# Mutating a minibinder against Copper(I)-binding protein

The target is Copper(I)-binding protein: MSLTPHPSLPRLAKPWCSTFLLLIATSGTLAAAELEVSEARLRLLPGDLPAAGYFTLINTSEKGVTLTGADSPAFGNVMMHRSVNQDGVTRMEPVAQLVLAAGEQVEFAPGGYHLMLMKRARPLAVGDDVEVTLHFAGDQRQRATFRAVAPTTQ

The starting minibinder is: EFKELIRGLVELFFELLNSEDKEKALEILKEAIEFFVAMYKENPDDISEEDVYQEFEKEFDKYPIPDKEKKAMDEILFNLFLEILESFQ

Computed backbone of the complex, before any changes:
């Protein structure tokens, strides 16, 4: 009886192709890596009062960006403002643009920068998720989800 | 219309009266009044300060509170509106 060597090198091409496809699929996440939006919330005020938008924006890229505005399908108009306290008097100033250097962070928070979101296009309730798109110079955009919160939050 | 904005301010005022953190409550109220003033100054409608006062009074009248307290609260809110309005001039 002769011993027959069996083939020891089966061809396993399919697992390599699947791994390659997974790597391609994960490359599709690049759009969110350079600008980070966190703590995004929208204070609902009663009646037709504008909502207040707050968030933290971090420029994690290696070049400057300029925030020029925002919009949302839930509102007819969105403006950027900041509150300034001078000599015990608080006043609100429009902000046309905000420059963020590479690695710079800006916080939109009560008593500072905020979005003023006006003319609700649909009913909103506490706990709703609201899409807001931030606009940057050079037609760059960043989508963020804002959580609607009660007037007393924060 | 300004009626709905004024209703919102009065409703917010009462919500904040029950807040344990009075400094934060005042900050929130002032922000809401700043929003109202921004719309008041940029809106093409001719609503007078007297009309604003009358609408505040009408909204406070909807609440089941004694007339003396109602009048005091109305004057507090309206005077805060006037103060913020003047700071934007």
């Amino acid at each position: 009886m002769s011993l027959t060597p069996h083939p020891s090198l089966p061809r396993l091409a399919k697992p390599w192709c699947s791994t390659f496809l997974l790597l391609i699929a994960t490359s599709g996440t690049l759009a969110a890596a350079e600008l980070e939006v966190s703590e995004a919330r929208l204070r609902l005020l009663p009646g037709d009062l504008p909502a207040a938008g707050y968030f933290t924006l971090i420029n994690t890229s290696e070049k400057g960006v300029t925030l020029t505005g925002a919009d949302s399908p839930a509102f007819g108009n969105v403006m950027m403002h900041r509150s300034v306290n001078q000599d015990g008097v608080t006043r609100m100033e429009p902000v046309a643009q905000l420059v963020l250097a590479a690695g710079e962070q800006v916080e939109f928070a009560p008593g500072g920068y905020h979005l003023m979101l006006m003319k609700r296009a649909r009913p909103l309730a506490v706990g709703d998720d609201v899409e807001v798109t931030l606009h940057f110079a050079g037609d760059q955009r960043q989508r963020a989800t804002f959580r609607a919160v009660a007037p007393t939050t924060q | 219309e300004f009626k709905e904005l004024i209703r919102g301010l009065v409703e917010l005022f009462f919500e904040l009266l029950n807040s344990e953190d009075k400094e934060k409550a005042l900050e929130i109220l002032k922000e809401a009044i700043e929003f109202f003033v921004a719309m008041y100054k940029e809106n093409p409608d001719d609503i007078s300060e007297e009309d604003v006062y009358q609408e505040f009074e009408k909204e406070f009248d909807k609440y089941p509170i004694p007339d003396k307290e109602k009048k005091a609260m109305d004057e507090i809110l309206f005077n805060l509106f006037l103060e913020i309005l003047e700071s934007f001039q």

All structures and binding outcomes here come from computed models of the interface, and none has been checked by experiment.

Step 1. What happens with A to I at position 38, where the binder's alanine in helix 2 only grazes target M92 and M116? Prediction: modelled affinity rises sharply. I38 rests against both methionines and reaches target H81, so the larger hydrophobic side chain probably fills space that alanine leaves empty. This variant becomes the parent sequence, the best design so far and the one on which the next mutation is made and judged.

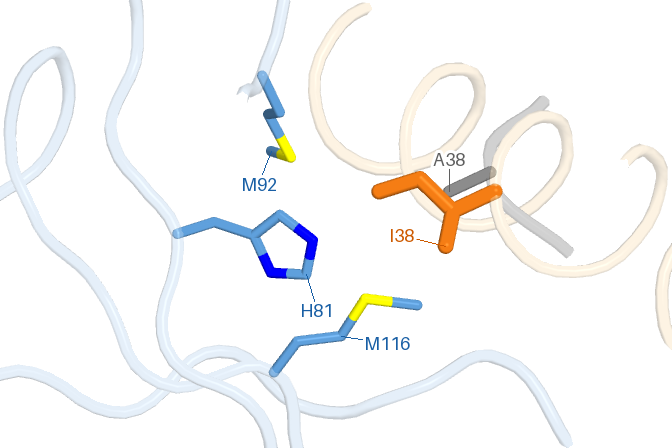
A to I at position 38, with the old side chain in gray, the new one in orange, and target H81, M92 and M116 in blue. Dashes in these pictures mark polar contacts in a single prediction; only those that persist from model to model count as bonds in the text.

Step 2. Binder F35 lies among target L45, P50, A52, M92, H114 and M116. What does F to L at position 35 do? Prediction: the mutation is expected to diminish binding greatly, and F35 stays. Of those partners, leucine keeps only P50 and M116. Hydrophobic character alone seems insufficient in a pocket that takes the breadth of an aromatic ring.

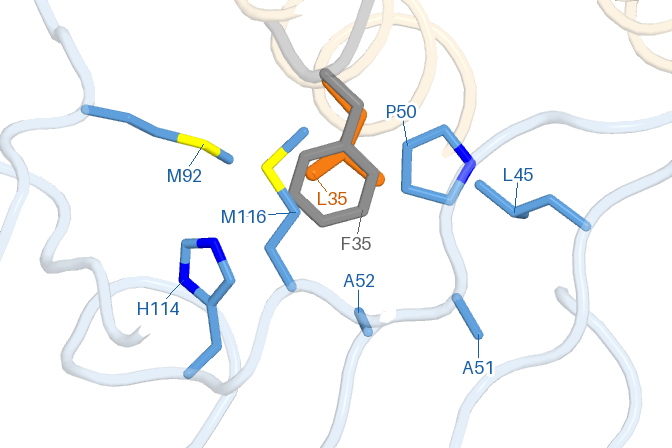
F to L at position 35, among target L45, P50, A52, M92, H114 and M116.

Step 3. Binder A32 lightly touches target L45 and L49. How does the design respond to A to V at position 32? Prediction: computed affinity falls steeply, so the mutation is dropped. Valine presses against both leucines, and binder E31 gains a hydrogen bond to target H114. However, binder I28, F35 and F88 lose contact with target P151, L45 and R91, respectively. The added bulk may wedge the surfaces out of their earlier fit.

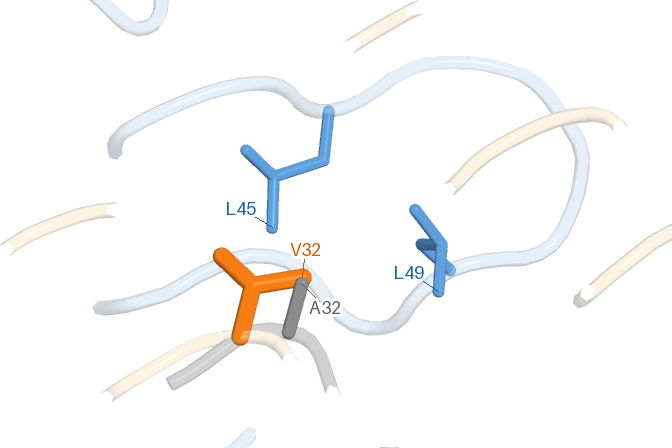
A to V at position 32, beside target L45 and L49.

Step 4. What about A to Q at position 32, at that same light contact with target L45 and L49? Prediction: modelled affinity falls, and alanine stays. Glutamine meets both leucines and hydrogen bonds to the backbone of target P50. Binder L12 trades target P151 for L49, and binder M39 gains target M116 and M118, but binder K24 loses target Q154 and binder F35 again loses target L45. Crowding is the likely cause, perhaps eased by glutamine being more flexible than valine.

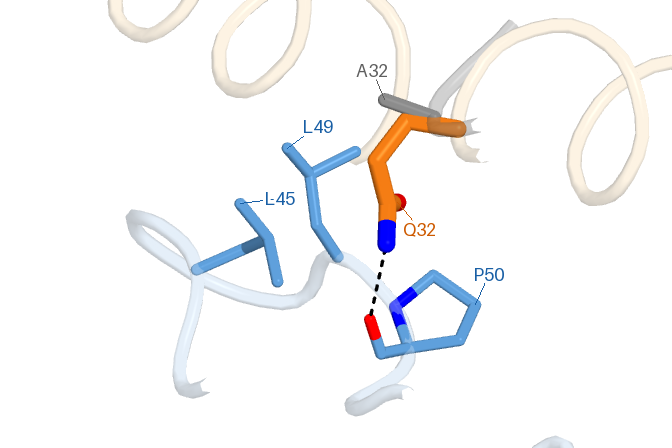
A to Q at position 32, with target L45, L49 and P50.

Step 5. Binder M39 sits against target P50. What follows from M to L at position 39? Prediction: expected affinity is about the same, and the parent sequence keeps methionine. Leucine contacts target P50 and M116, which suggests that either hydrophobic side chain can cover this patch.

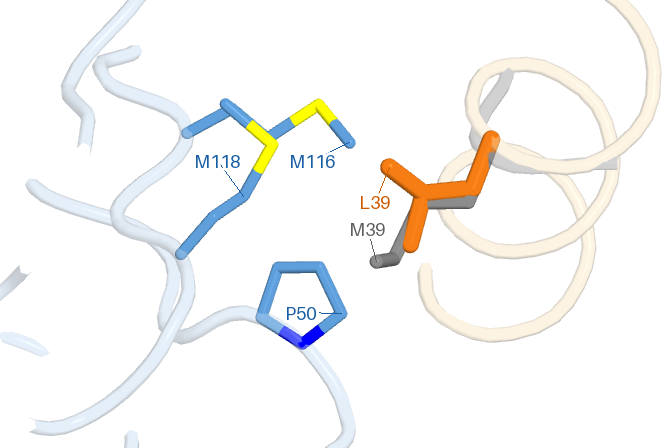
M to L at position 39, near target P50, M116 and M118.

Step 6. What comes of combining E to L at position 31, E to N at position 34 and S to K at position 87? Binder E31 forms a salt bridge with target R43 and a hydrogen bond to Y54, both glutamates touch target M92, and binder S87 skims target V89 and R91. Prediction: the set is expected to diminish binding severely and is discarded. The variant cannot be placed reliably on the target, so its contacts are unknown. Losing the polar bonds of E31 is a plausible cause, but this step cannot separate the mutations.

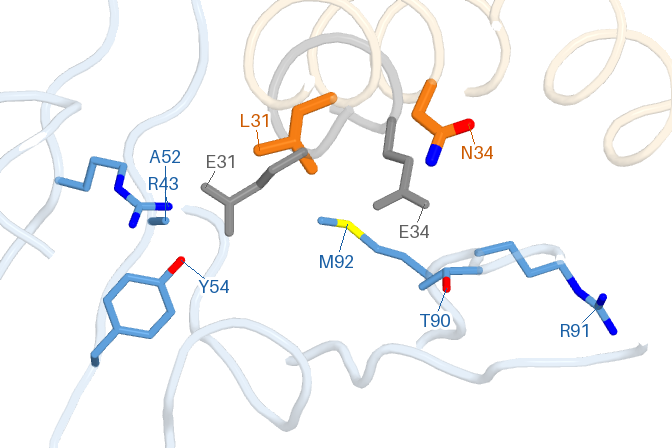
E to L at position 31 and E to N at position 34, laid onto the parent sequence's pose near target R43, Y54 and M92.

Step 7. In helix 4, binder F88 leans on target R91 and M92. What is the effect of F to Y at position 88? Prediction: computed affinity rises, and Y88 joins the parent sequence. The ring keeps both partners and adds a hydrogen bond to the backbone of target M92, as does binder E34. In this setting, the added polar contacts may steady the binder against the target strand.

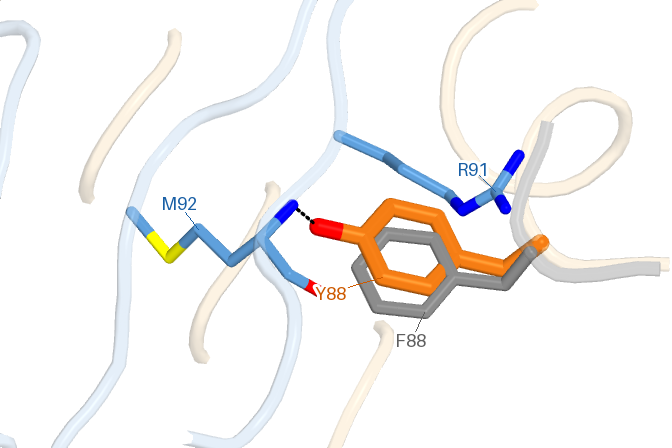
F to Y at position 88, beside target R91 and M92.

Step 8. Binder I38 now contacts target M92 and M116. Does I to L at position 38 make a difference? Prediction: modelled affinity hardly moves, so isoleucine remains. Leucine touches both methionines and target H81, while binder E34 loses its hydrogen bond to the target M92 backbone. Hydrophobic bulk seems to matter more here than the exact branching.

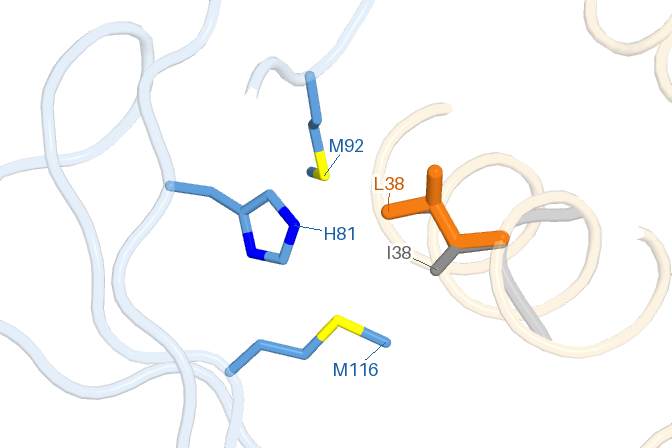
I to L at position 38, with target H81, M92 and M116.

Step 9. In helix 1, binder E15 just brushes target P46 and P151. Where does E to Y at position 15 lead? Prediction: the mutation is expected to boost binding, and it is carried forward. Y15 settles against target P151. Aromatic rings often pair well with proline rings, which may explain the advantage over a charged glutamate.

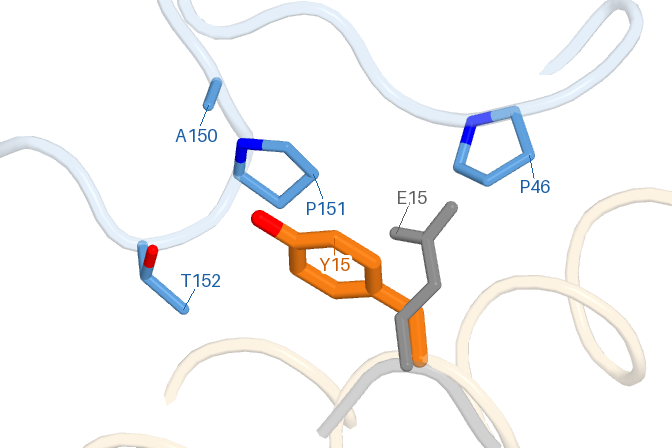
E to Y at position 15, near target P46, A150, P151 and T152.

Step 10. How do K to E at position 30, E to N at position 34 and F to V at position 36 fare together? Binder K30 and F36 have no lasting target contact, while E34 touches target M92 and hydrogen bonds to its backbone. Prediction: computed affinity rises, and all three enter the parent sequence. N34 hydrogen bonds to the backbone of target T90 and lies against R91 and M92. Binder E30 and V36 only graze target T90 and L49, respectively. The fit of N34 may contribute, although no single mutation can take the credit.

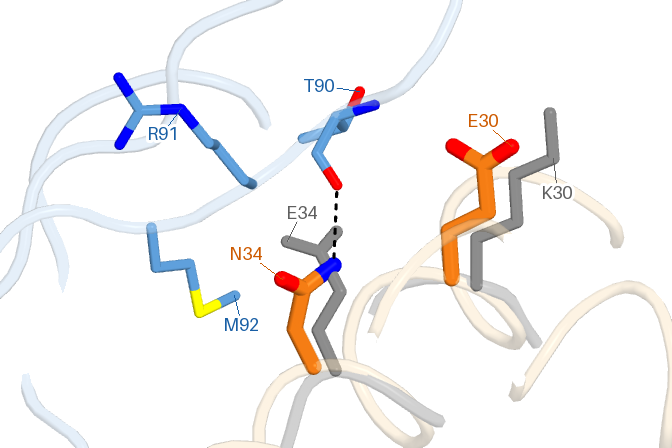
E to N at position 34 and K to E at position 30, with target T90, R91 and M92.

Step 11. Binder I84 makes only glancing contact with target V89 and T90. What should we expect from I to D at position 84? Prediction: modelled affinity falls sharply, and isoleucine is retained. Aspartate finds no steady target partner, binder F35 loses target L45, and binder Y88 no longer rests against target M92. I84 may support the binder's own helix packing, which a charged side chain would disturb.

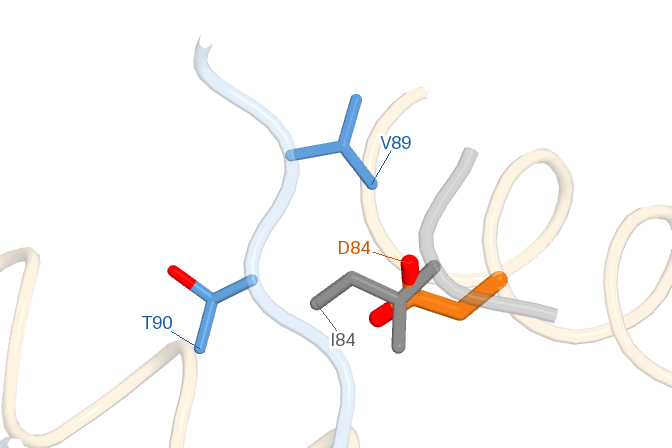
I to D at position 84, near target V89 and T90.

Step 12. Binder A32 still skims target L45 and L49. What does A to G at position 32 bring? Prediction: expected affinity is essentially unchanged, and alanine stays. Glycine keeps only a faint contact with target L45, and binder L12 loses target L45 and P151. Taken with valine and glutamine, this suggests that the position mainly needs to be small.

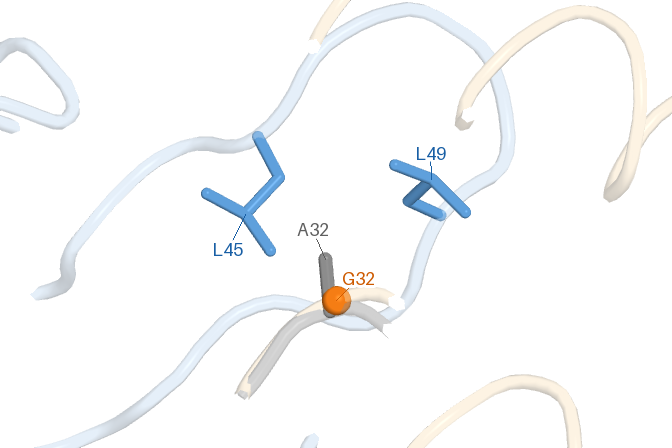
A to G at position 32, beside target L45 and L49.

Step 13. Binder S19, in a loop, lightly meets target T152. How does S to A at position 19 turn out? Prediction: computed affinity holds level, and the mutation is not kept. Alanine makes the same faint contact, so the serine hydroxyl probably adds little to the interface.

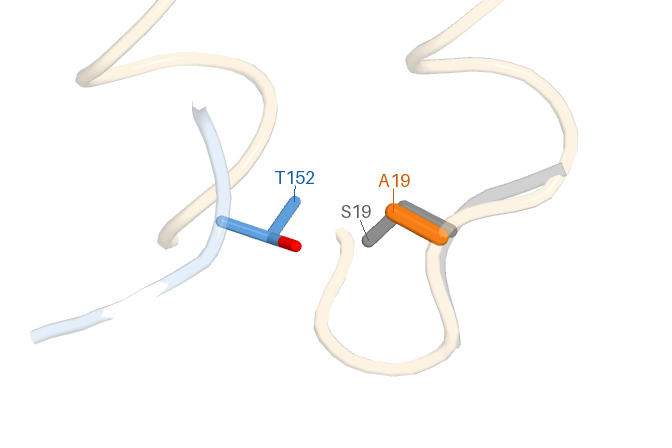
S to A at position 19, next to target T152.

Step 14. What results from E to D at position 27, N to S at position 34 and M to D at position 39? Binder E27 forms a salt bridge with target R43, binder N34 engages target T90, R91 and M92, and binder M39 covers target P50, M116 and M118. Prediction: the combination is expected to diminish binding greatly and is set aside. D27 loses the salt bridge, S34 keeps target T90 and M92 but not R91, and D39 has no stable target contact. Binder E30 gains a hydrogen bond to the target T90 backbone, but binder I28 loses target P151, and binder E31 leaves target Y54 and M92 for S83. A charge facing a hydrophobic patch and the lost salt bridge are both plausible costs, though neither is isolated.

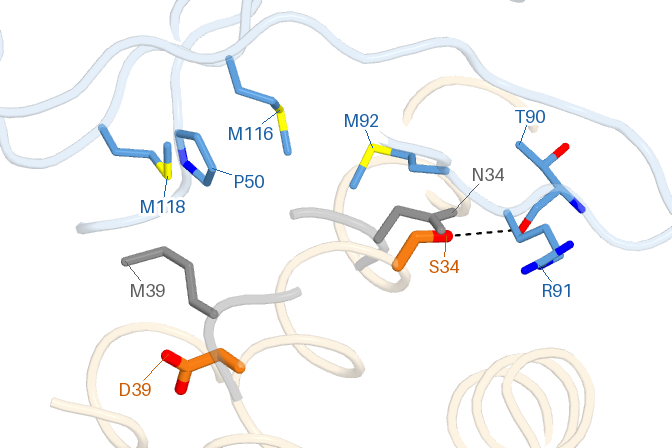
N to S at position 34 and M to D at position 39, with target P50, T90, R91, M92, M116 and M118.

Step 15. Binder E4 lies against target D48, placing like charges close together. What does the charge reversal E to K at position 4 do? Prediction: modelled affinity stays about level, and E4 remains. Lysine still touches target D48 and removes the like-charge pairing, but forms no salt bridge. Water may screen the charges at this spot.

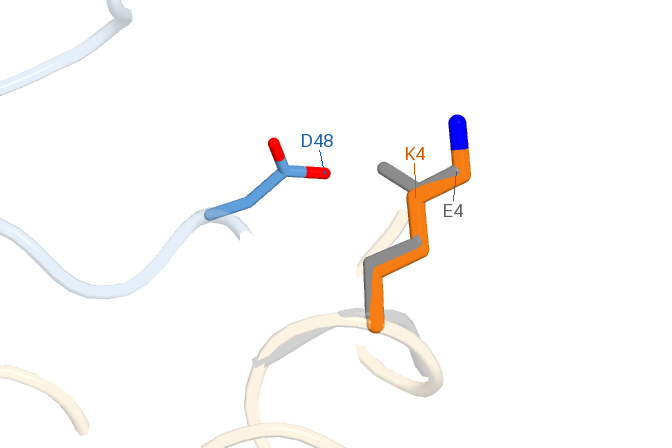
E to K at position 4, beside target D48.

Step 16. Binder E42 scarcely reaches target M79. What is the result of E to Y at position 42? Prediction: there is no clear change in computed affinity, and the parent sequence stands. Tyrosine does settle against target M79, and the contacts do not explain why this brings no gain.

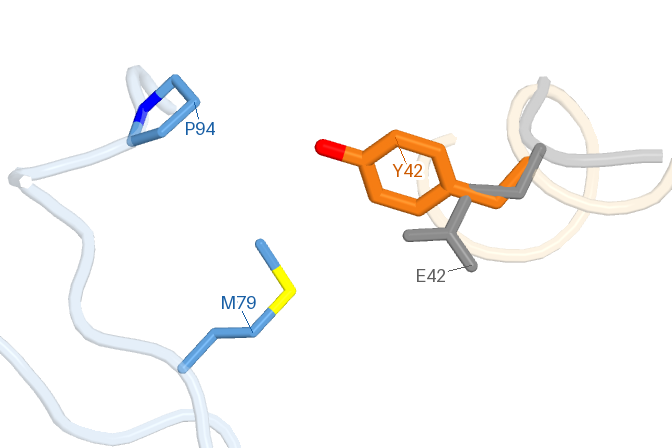
E to Y at position 42, near target M79 and P94.

Step 17. Binder E31 has a salt bridge to target R43, a hydrogen bond to Y54 and contact with M92. How much changes with E to Q at position 31? Prediction: expected affinity is much the same, so glutamate is kept. Glutamine hydrogen bonds to target R43 and Y54 and still touches M92, while the backbone of binder S87 gains a hydrogen bond to target R91. Neutral hydrogen bonding can apparently stand in for the charge.

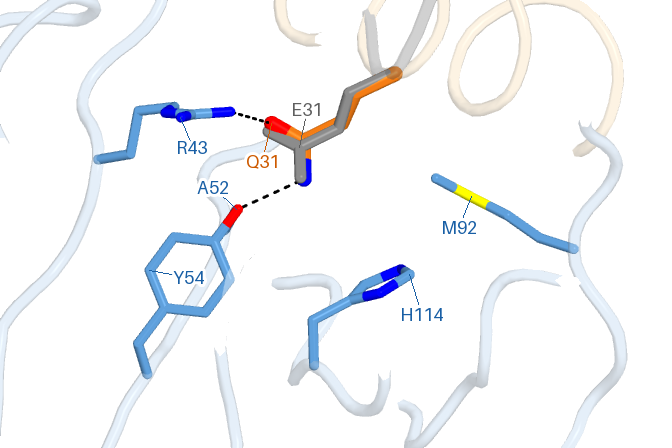
E to Q at position 31, among target R43, A52, Y54, M92 and H114.

Step 18. Binder Y88 contacts target R91 and M92 and hydrogen bonds to the M92 backbone. What happens on reversing step 7 with Y to F at position 88? Prediction: modelled affinity is about unchanged, and tyrosine stays. Phenylalanine keeps the packing without the hydrogen bond. New hydrogen bonds from binder N34 to the target M92 backbone, and from the binder S87 backbone to target R91, may compensate. The hydroxyl's value seems to depend on the surrounding sequence.

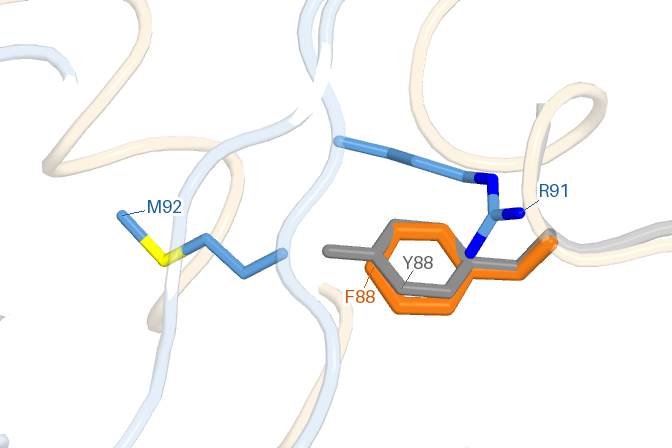
Y to F at position 88, beside target R91 and M92.

The best design overall is the one from step 10, with predicted affinity far above that of the start: EFKELIRGLVELFFYLLNSEDKEKALEILEEAINFVVIMYKENPDDISEEDVYQEFEKEFDKYPIPDKEKKAMDEILFNLFLEILESYQ

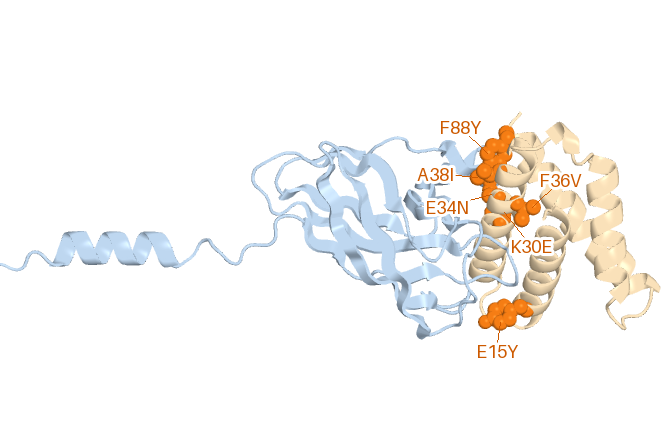
The final complex, with the target in pale blue, the binder in pale orange, and side chains that differ from the start as orange spheres.

The predictions favor a hydrophobic center on binder helix 2. They call for an aromatic ring at position 35, in the pocket around target L45, P50, M92, H114 and M116. Beside it, they favor isoleucine or leucine at binder position 38 and methionine or leucine at 39, covering the target's methionine-rich surface. Binder position 32 does best small, as alanine or glycine.

Around that center, the predictions favor glutamate or glutamine at binder position 31 to meet target R43 and Y54, tyrosine at 15 against target P151, and tyrosine or phenylalanine at 88 against target R91 and M92. Binder N34, which bonds to the target T90 backbone, is favored as part of a set with binder E30 and V36.

The predictions argue against shrinking binder F35, enlarging A32 or placing aspartate at 84. Combinations that strip the polar group from position 31, or shorten E27 while putting a charge at 39, also fare poorly. A new contact alone does not ensure higher predicted affinity, and a residue that hardly meets the target can still matter greatly.